# Minibinder designs against ethanolamine utilization protein EutP

The target is ethanolamine utilization protein EutP from Eubacteriales.

Target sequence: MRYHQDMKRRIMLIGNSRVGKSSLANCINSENLEVMKSQAISYGKNTIDTPGEYLESPMMHKYIISASQDADAVLFVQSFDQPIFSFPPNFAQVFNCPKIGVITKADLKEKRHELRLLSDNFKQMGVAEPYFITSSHTKSGIEELKKYLSSL

Starting minibinder: MEFPELKTAEELKEYFKNNSLEDLIKKYPKFYLGGIIIEKNGKIYLLIYTFKNKKGEWEFYVLLIVDGDFEDKFFKDFDEAVNYAIELLKKVQ

The two are predicted to dock like this:
């Protein structure tokens, strides 16, 4: 049950461990935007992620979709330095709210991944342009992202 | 390589008739076999997952989503999972 004073647009973040979701959330949280506390779904070496050859649990995908029903927008978050996560082709189409692609850590001097590769990954999973390229350290791209999210 | 967009139970049946599990695993070693997006009086999505369980055995998970409601089932046999998915699609189409 939502309180009558909870008028903030709710934002869900999805992405690998260590792509900077917490830092991004701190940058986004504002008078009009609230990052959902139950959102931080991580893949990789965390307790949610299946180790090694046991890739992502189907129950994690069901959980992500179910949790998104409370979101006003979903941000799929990648970074220039972390392993690229994968979802079924066109996976994003199962979400009923706006889906936005964000690539963090734009300030890194040496990037592990080219922008083209990260953009192709968003496209494959069904996340359409525009993609927001941000740095929580320098704040680059953050205001543009917040303005976009507020205008939805 | 893009996974083909399948929209009907017949397209799904034909696709898995012509593409064996073994061939798909070689081509997509970290994969979810695919999804079907069908709009009929709302949004209908069918997802077929393949994954290795804790014993290292292949398992299959069929997930149907109809306007946010879920119907799902796990299988140890690929053909049973595909047949279940086909029957689910027939019921909602």
């Amino acid at each position: 049950m939502r309180y009558h004073q909870d008028m903030k647009r709710r934002i869900m973040l999805i992405g690998n461990s260590r792509v900077g979701k917490s830092s991004l959330a701190n940058c986004i949280n504002s008078e009009n935007l609230e990052v959902m506390k139950s959102q931080a779904i991580s893949y990789g070496k965390n307790t949610i992620d299946t180790p090694g050859e046991y890739l992502e649990s189907p129950m994690m995908h069901k959980y992500i979709i179910s949790a998104s029903q409370d979101a006003d927008a979903v941000l799929f978050v990648q970074s220039f330095d972390q392993p690229i996560f994968s979802f079924p082709p066109n996976f994003a189409q199962v979400f009923n709210c706006p889906k936005i692609g964000v690539i963090t850590k734009a300030d890194l001097k040496e990037k592990r991944h080219e922008l083209r590769l990260l953009s192709d990954n968003f496209k494959q999973m069904g996340v359409a342009e525009p993609y927001f390229i941000t740095s929580s350290h320098t704040k680059s791209g953050i205001e543009e992202l917040k303005k976009y999210l507020s205008s939805l | 390589m893009e996974f083909p967009e399948l929209k009907t139970a017949e397209e799904l049946k034909e696709y898995f008739k012509n593409n064996s599990l073994e061939d798909l695993i070689k081509k997509y070693p970290k994969f979810y076999l695919g999804g079907i997006i069908i709009e009929k009086n709302g949004k209908i999505y069918l997802l077929i997952y393949t994954f290795k369980n804790k014993k290292g055995e292949w398992e299959f998970y069929v997930l149907l989503i109809v306007d946010g409601d879920f119907e799902d089932k796990f299988f140890k046999d690929f053909d049973e999972a595909v047949n279940y998915a086909i029957e689910l699609l027939k019921k909602v189409q």

All structures and binding effects described here are inferred by computation, and none has been measured.

## Design 1

K30R + I37K + K43I is predicted to impair binding relative to the starting design, which remains the reference. No reliable bound arrangement emerges. Of the binder residues replaced, only Ile37 reaches the target in the reference, grazing Asn90 and Gln93. A charge on its strand may be poorly accommodated, but these sparse contacts do not explain the loss.

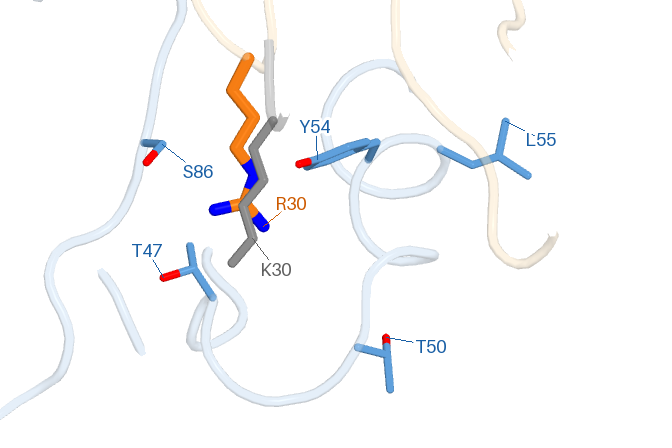
K30R near target Thr47, Thr50, Tyr54, Leu55 and Ser86, with the old side chain in gray, the new one in orange and the target's residues in blue. Each close-up shows one of several predicted models, with close polar atoms joined by dashes; only those that persist from model to model count as bonds in the text.

## Design 2

With G35S + L47F + K54E + F70I, predicted affinity rises, and this design becomes the reference. On the binder's second strand, Leu47 meets only target Phe91, whereas Phe47 also reaches Pro88 and Val94. On the fourth strand, Ile70 keeps target Lys62 and Ile65 but gives up Ser66. The binder shifts, and its Asp72 now packs against target Lys62 as well as forming a salt bridge with it. Ser35 and Glu54 make no lasting contact. Fuller coverage of a nonpolar patch by the ring at 47 is a plausible contributor.

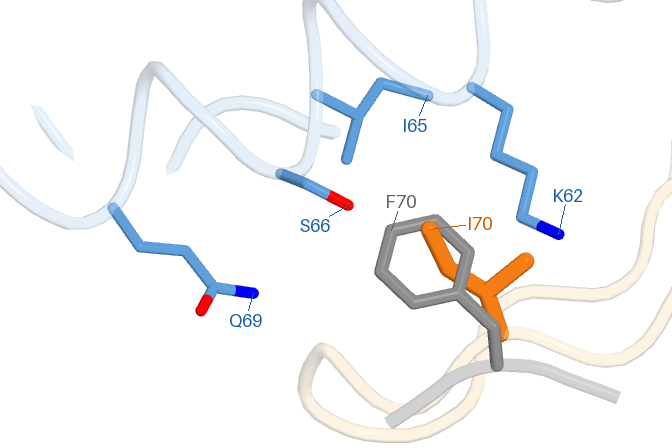
F70I with target Lys62, Ile65, Ser66 and Gln69.

## Design 3

K40Q + F47L + F51M comes out behind in the prediction. Returning binder position 47 to leucine drops target Pro88 and Val94, leaving Phe91. Met51 rests on target Pro58 as the phenylalanine does, and loop position 40 stays clear of the interface. As the binder moves, its Ile37 gains target Asn90 and its Phe74 loses Met59. The result fits a preference for the ring at 47, without isolating it.

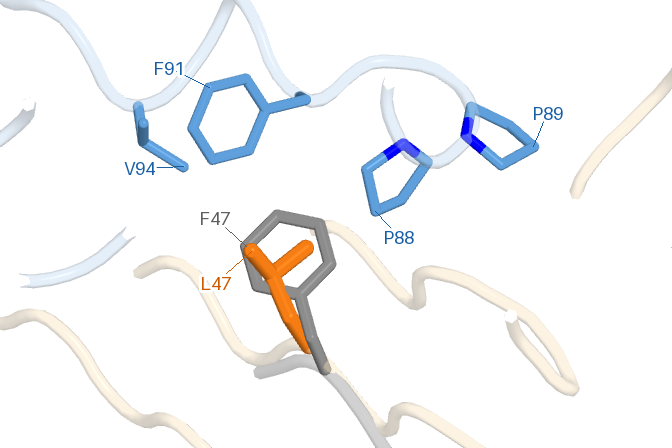
F47L with target Pro88, Pro89, Phe91 and Val94.

## Design 4

For I36T + Y49W + I70L, the modelled interaction gets weaker. Binder Tyr49, on the second strand, lies against target Pro58, His61 and Pro88 and hydrogen-bonds to His61. Tryptophan loses both that bond and Pro58, suggesting that a larger ring cannot stand in for a well-placed hydroxyl. Binder Leu70 keeps the same partners as isoleucine, and position 36 has none either way.

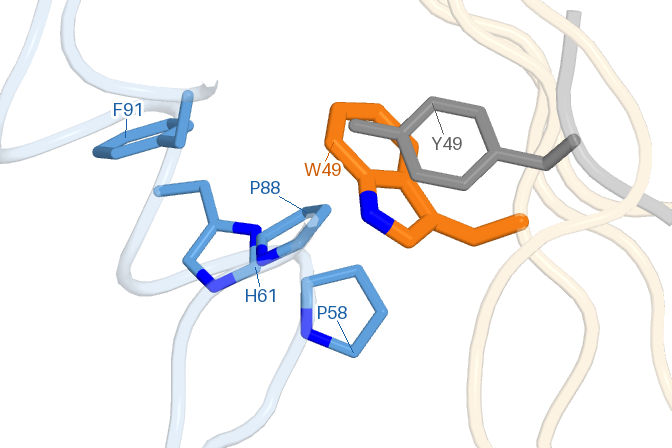
Y49W with target Pro58, His61, Pro88 and Phe91.

## Design 5

F3Y + F47A + L63Q + D72P gives a large predicted loss. The binder has no dependable placement, so only its former contacts can be read: Phe3 on target Pro89, Phe47 on the nonpolar patch, Leu63 grazing Ile65, and Asp72 paired with Lys62. Alanine removes the ring at 47, while proline removes the charge at 72 and may distort its strand. Either could be costly.

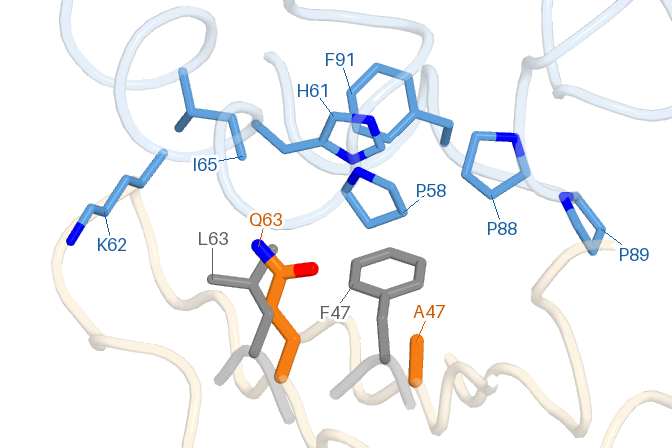
F47A + L63Q with target Pro58, His61, Lys62, Ile65, Pro88, Pro89 and Phe91.

## Design 6

Predicted affinity falls with K40Y + Y49P + Y61H. Binder Pro49 only brushes target Pro58, surrendering His61 and Pro88. On the binder's third strand, Tyr61's packing against target Pro58 gives way to faint histidine contacts with Pro58 and Met59. Tyr40 finds no partner. The binder shifts and its Leu63 picks up target Lys62, apparently too little to offset the thinner aromatic cover around Pro58.

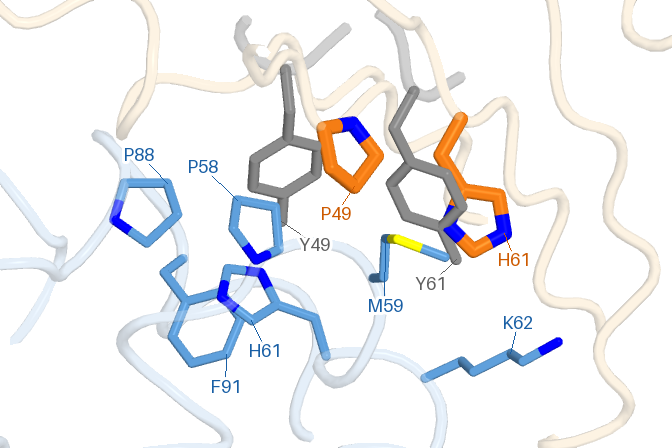
Y49P + Y61H with target Pro58, Met59, His61, Lys62, Pro88 and Phe91.

## Design 7

I38Y + D72Y + F74I falls far behind in the prediction. No trustworthy complex is obtained. In the reference, the binder's fourth strand holds target Lys62 through Asp72 and Met59 through Phe74, while Ile38 has no target partner. Tyrosine cannot supply the negative charge for the salt bridge, a possible cause, though the other replacements may also disturb packing.

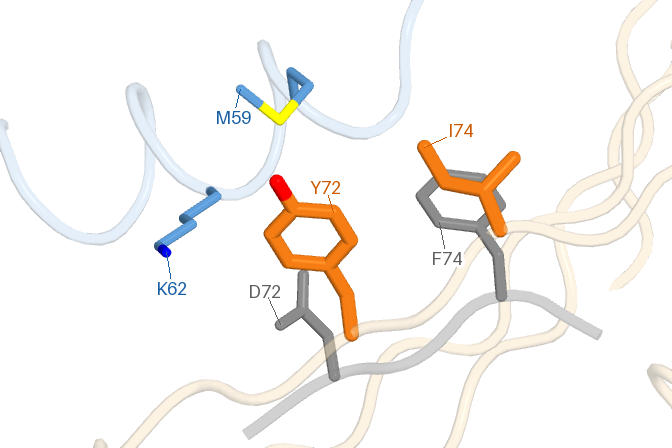
D72Y + F74I with target Met59 and Lys62.

## Design 8

G34T + I65V + F74L is predicted to improve binding and is carried forward as the reference. Binder Val65 still meets target Ile65, and binder Leu74 still meets target Met59, so smaller nonpolar side chains suffice for both contacts. Thr34 makes no sustained contact. The binder settles differently, and its Lys43 gains a hydrogen bond to target Asn96. These contacts do not reveal which replacement helps.

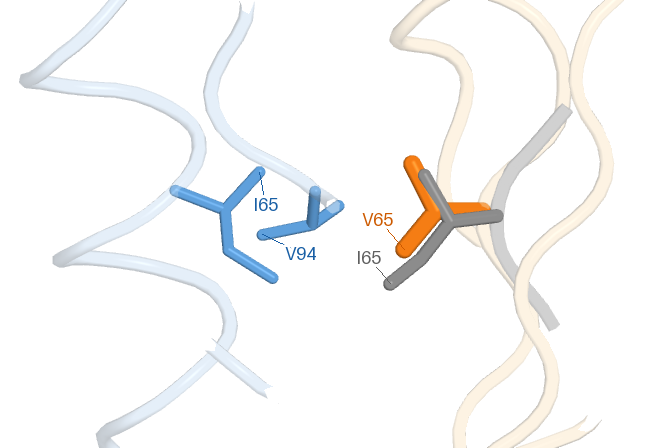
I65V with target Ile65 and Val94.

## Design 9

With T34I + I37V + I70K + D72H, the modelled interaction gets much weaker. Binder His72 touches target Lys62 but forms no salt bridge. Binder Lys70 leaves Lys62, keeps target Ile65 and reaches Val94, hydrogen-bonding to its backbone. Shortening binder Ile37 loosens its contact with target Asn90, and position 34 remains without a partner.

In the shifted complex, binder Tyr61 gains target Lys62, but the hydrogen bonds from binder Lys43 to Asn96 and from binder Tyr45 to the Gln93 backbone disappear. Removing an acid and adding a base beside the target's lysine probably works against the fit.

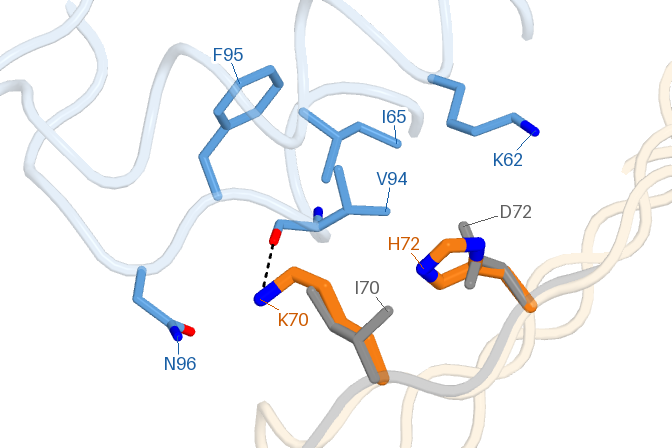
I70K + D72H with target Lys62, Ile65, Val94, Phe95 and Asn96, the old binder overlaid on the new pose.

## Design 10

F47L + Y49P + K52Q + E54M is predicted to impair binding. Binder Leu47 retains only target Pro88, and Pro49 only Pro58, so these positions no longer hold Phe91, Val94 or His61. Binder position 52 has no partner, and Met54 loses the glutamate's glancing contact with target Tyr54. The binder moves and its Lys43 bond breaks. Losing two neighbouring rings is the likeliest explanation.

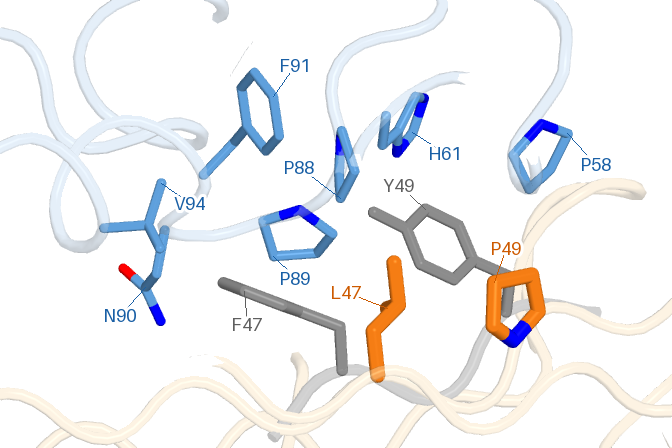
F47L + Y49P with target Pro58, His61, Pro88, Pro89, Asn90, Phe91 and Val94.

## Design 11

K43E + Y49I + L74I produces a predicted loss. Binder Ile49 reaches target His61 and Pro88 but, like tryptophan, misses Pro58 and the hydrogen bond. Binder Glu43 merely grazes target Asn96, to which the lysine bonds. Binder Ile74 moves from target Met59 to Pro58, and binder Tyr61 also lets go of Met59. Both the lost hydrogen bonds and the uncovered methionine may count.

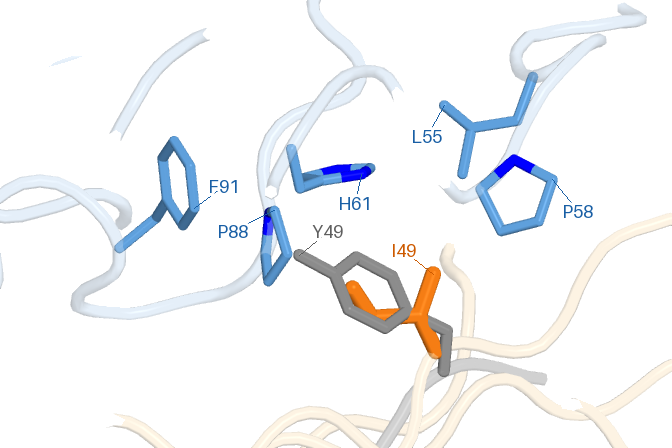
Y49I with target Leu55, Pro58, His61, Pro88 and Phe91.

## Design 12

For M1F + F31A + F47K, predicted affinity falls. Binder Lys47 hydrogen-bonds to the backbone of target Pro89 but abandons Pro88, Phe91 and Val94. At the binder's N-terminus, Phe1 packs against target Pro89 and Gln124, where methionine only skims Gln124. Ala31 loses a light touch on target Phe85. The binder shifts, bringing its Tyr32 onto target Pro88 and its Phe51 onto Met59. These additions seem not to repay the lost nonpolar packing at 47.

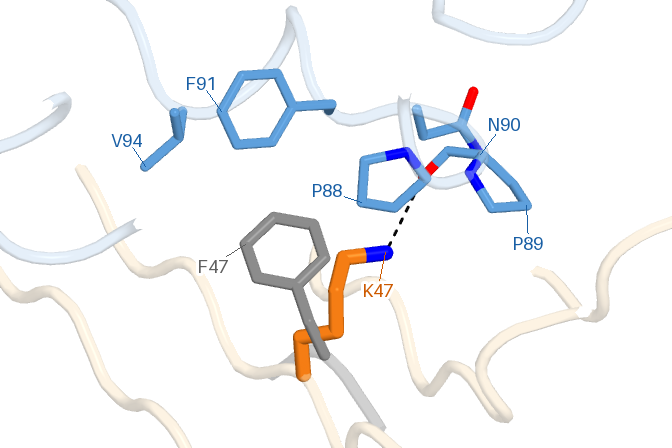
F47K with target Pro88, Pro89, Asn90, Phe91 and Val94.

## Design 13

T34I + Y45W + Y61M comes out behind in the prediction. On the binder's second strand, Trp45 keeps the packing against target Gln93 and Val94 but loses the tyrosine's hydrogen bond to the Gln93 backbone, which may be the main cost. Binder Met61 preserves contact with target Pro58 and Met59, and Ile34 has no partner. Elsewhere, binder Ile70 gains target Ser66 and the Lys43 bond is lost.

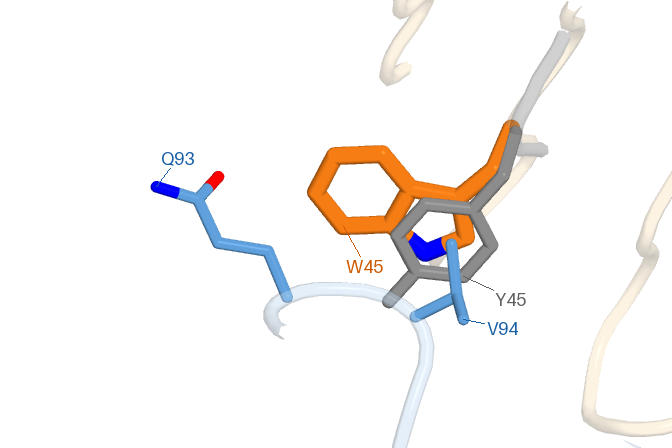
Y45W with target Gln93 and Val94.

## Design 14

With F3Y + I25K + F31K, the modelled interaction gets stronger, making this the new reference. Binder loop residue Phe31 only skims target Phe85, whereas Lys31 forms a salt bridge with Glu56. Binder Tyr3 keeps target Pro89 and adds Gln124, and binder Leu33 comes onto Pro88. Lys25, in the binder's second helix, makes no stable contact.

The new charge pair and wider packing plausibly share the credit. The Lys43 bond to target Asn96 disappears here too, so it appears dispensable. F3Y also features in design 5, which suggests that the other replacements drive the loss there.

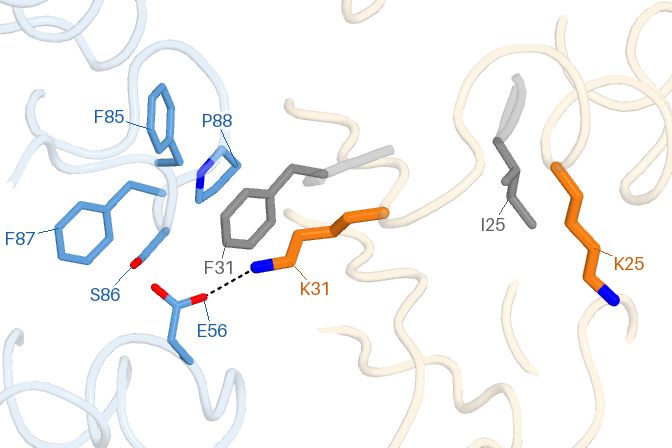
F31K + I25K with target Glu56, Phe85, Ser86, Phe87 and Pro88.

## Design 15

M1D + E5P + I70L gives a predicted loss. In the reference, the binder's N-terminal loop hydrogen-bonds to target Gln124 through the Met1 backbone and to Asn90 through Glu5. Asp1 and Pro5 make neither bond, which probably loosens this edge of the interface. Binder Leu70 again keeps target Lys62 and Ile65, while binder Ile37 gains Gln93.

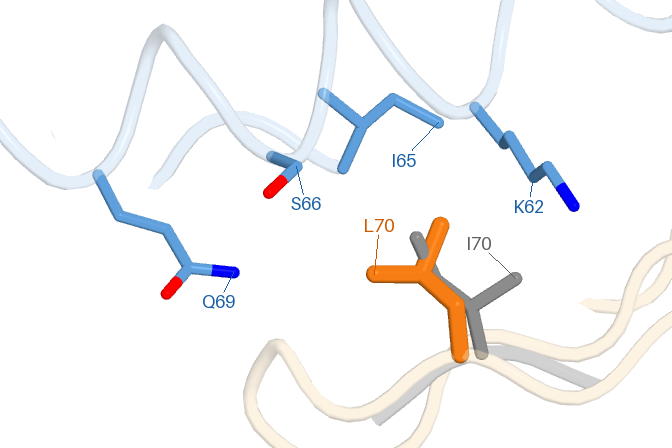
I70L with target Lys62, Ile65, Ser66 and Gln69.

## Design 16

Predicted affinity drops sharply with E5R + F47I + Y49S. Binder Arg5 loses the bond to target Asn90, Ile47 keeps only Pro88, and Ser49 only Pro58. Serine has a hydroxyl but is presumably too short to deliver it to target His61. The binder shifts, its Leu33 leaves Pro88, and its Tyr45 loses the Gln93 backbone bond. Weakening the centre and edge together may account for the size of the loss.

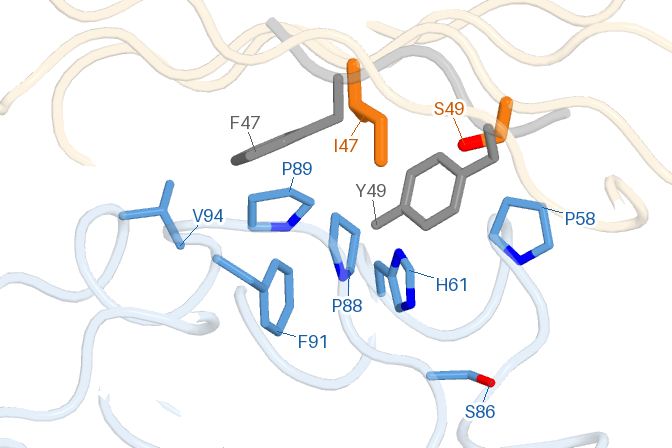
Y49S + F47I with target Pro58, His61, Ser86, Pro88, Pro89, Phe91 and Val94.

## What the target wants from a binder

Design 14 is the best overall, far ahead of the start in the prediction and with a confidently modelled interface. It combines the replacements from designs 2, 8 and 14.

Final sequence: MEYPELKTAEELKEYFKNNSLEDLKKKYPKKYLTSIIIEKNGKIYLFIYTFKNEKGEWEFYVLLVVDGDIEDKLFKDFDEAVNYAIELLKKVQ

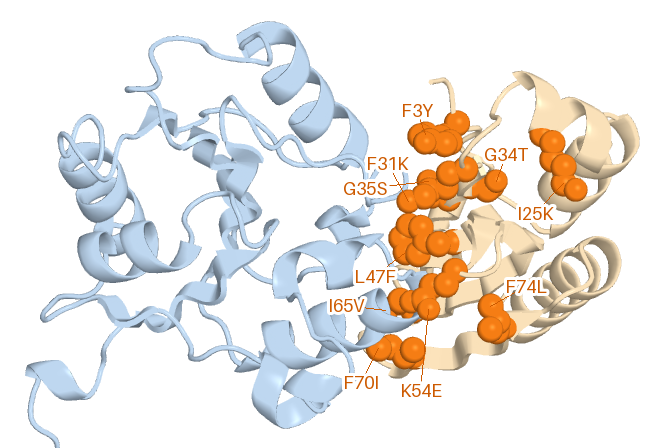
The whole final complex, with the target in pale blue, the binder in pale orange and side chains that differ from the start as orange spheres.

The predictions favor an aromatic core on the binder's second strand. Phe47 covers target Pro88, Phe91 and Val94. Tyr49 spans Pro58, His61 and Pro88 and bonds to His61, while Tyr45 bonds to the Gln93 backbone.

Along the target helix carrying Pro58 to Ile65, they favor nonpolar packing from binder Phe51, Tyr61, Ile70 and Leu74, with complementary charges alongside: binder Asp72 for target Lys62 and binder Lys31 for target Glu56. Around the target's Phe87 to Asn90 loop, binder Tyr3, Leu33 and Ile37 supply packing, while Ser35 bonds to the Pro89 backbone and Glu5 to Asn90.

The predictions disfavor aliphatic or charged side chains at binder position 47, exchanging either core tyrosine even for tryptophan, and proline at strand positions 49 and 72. Every design that removes Asp72 is predicted to bind far more weakly. Since replacements always come in groups, these preferences are inferred from patterns, and they are best supported at positions 47, 49 and 72.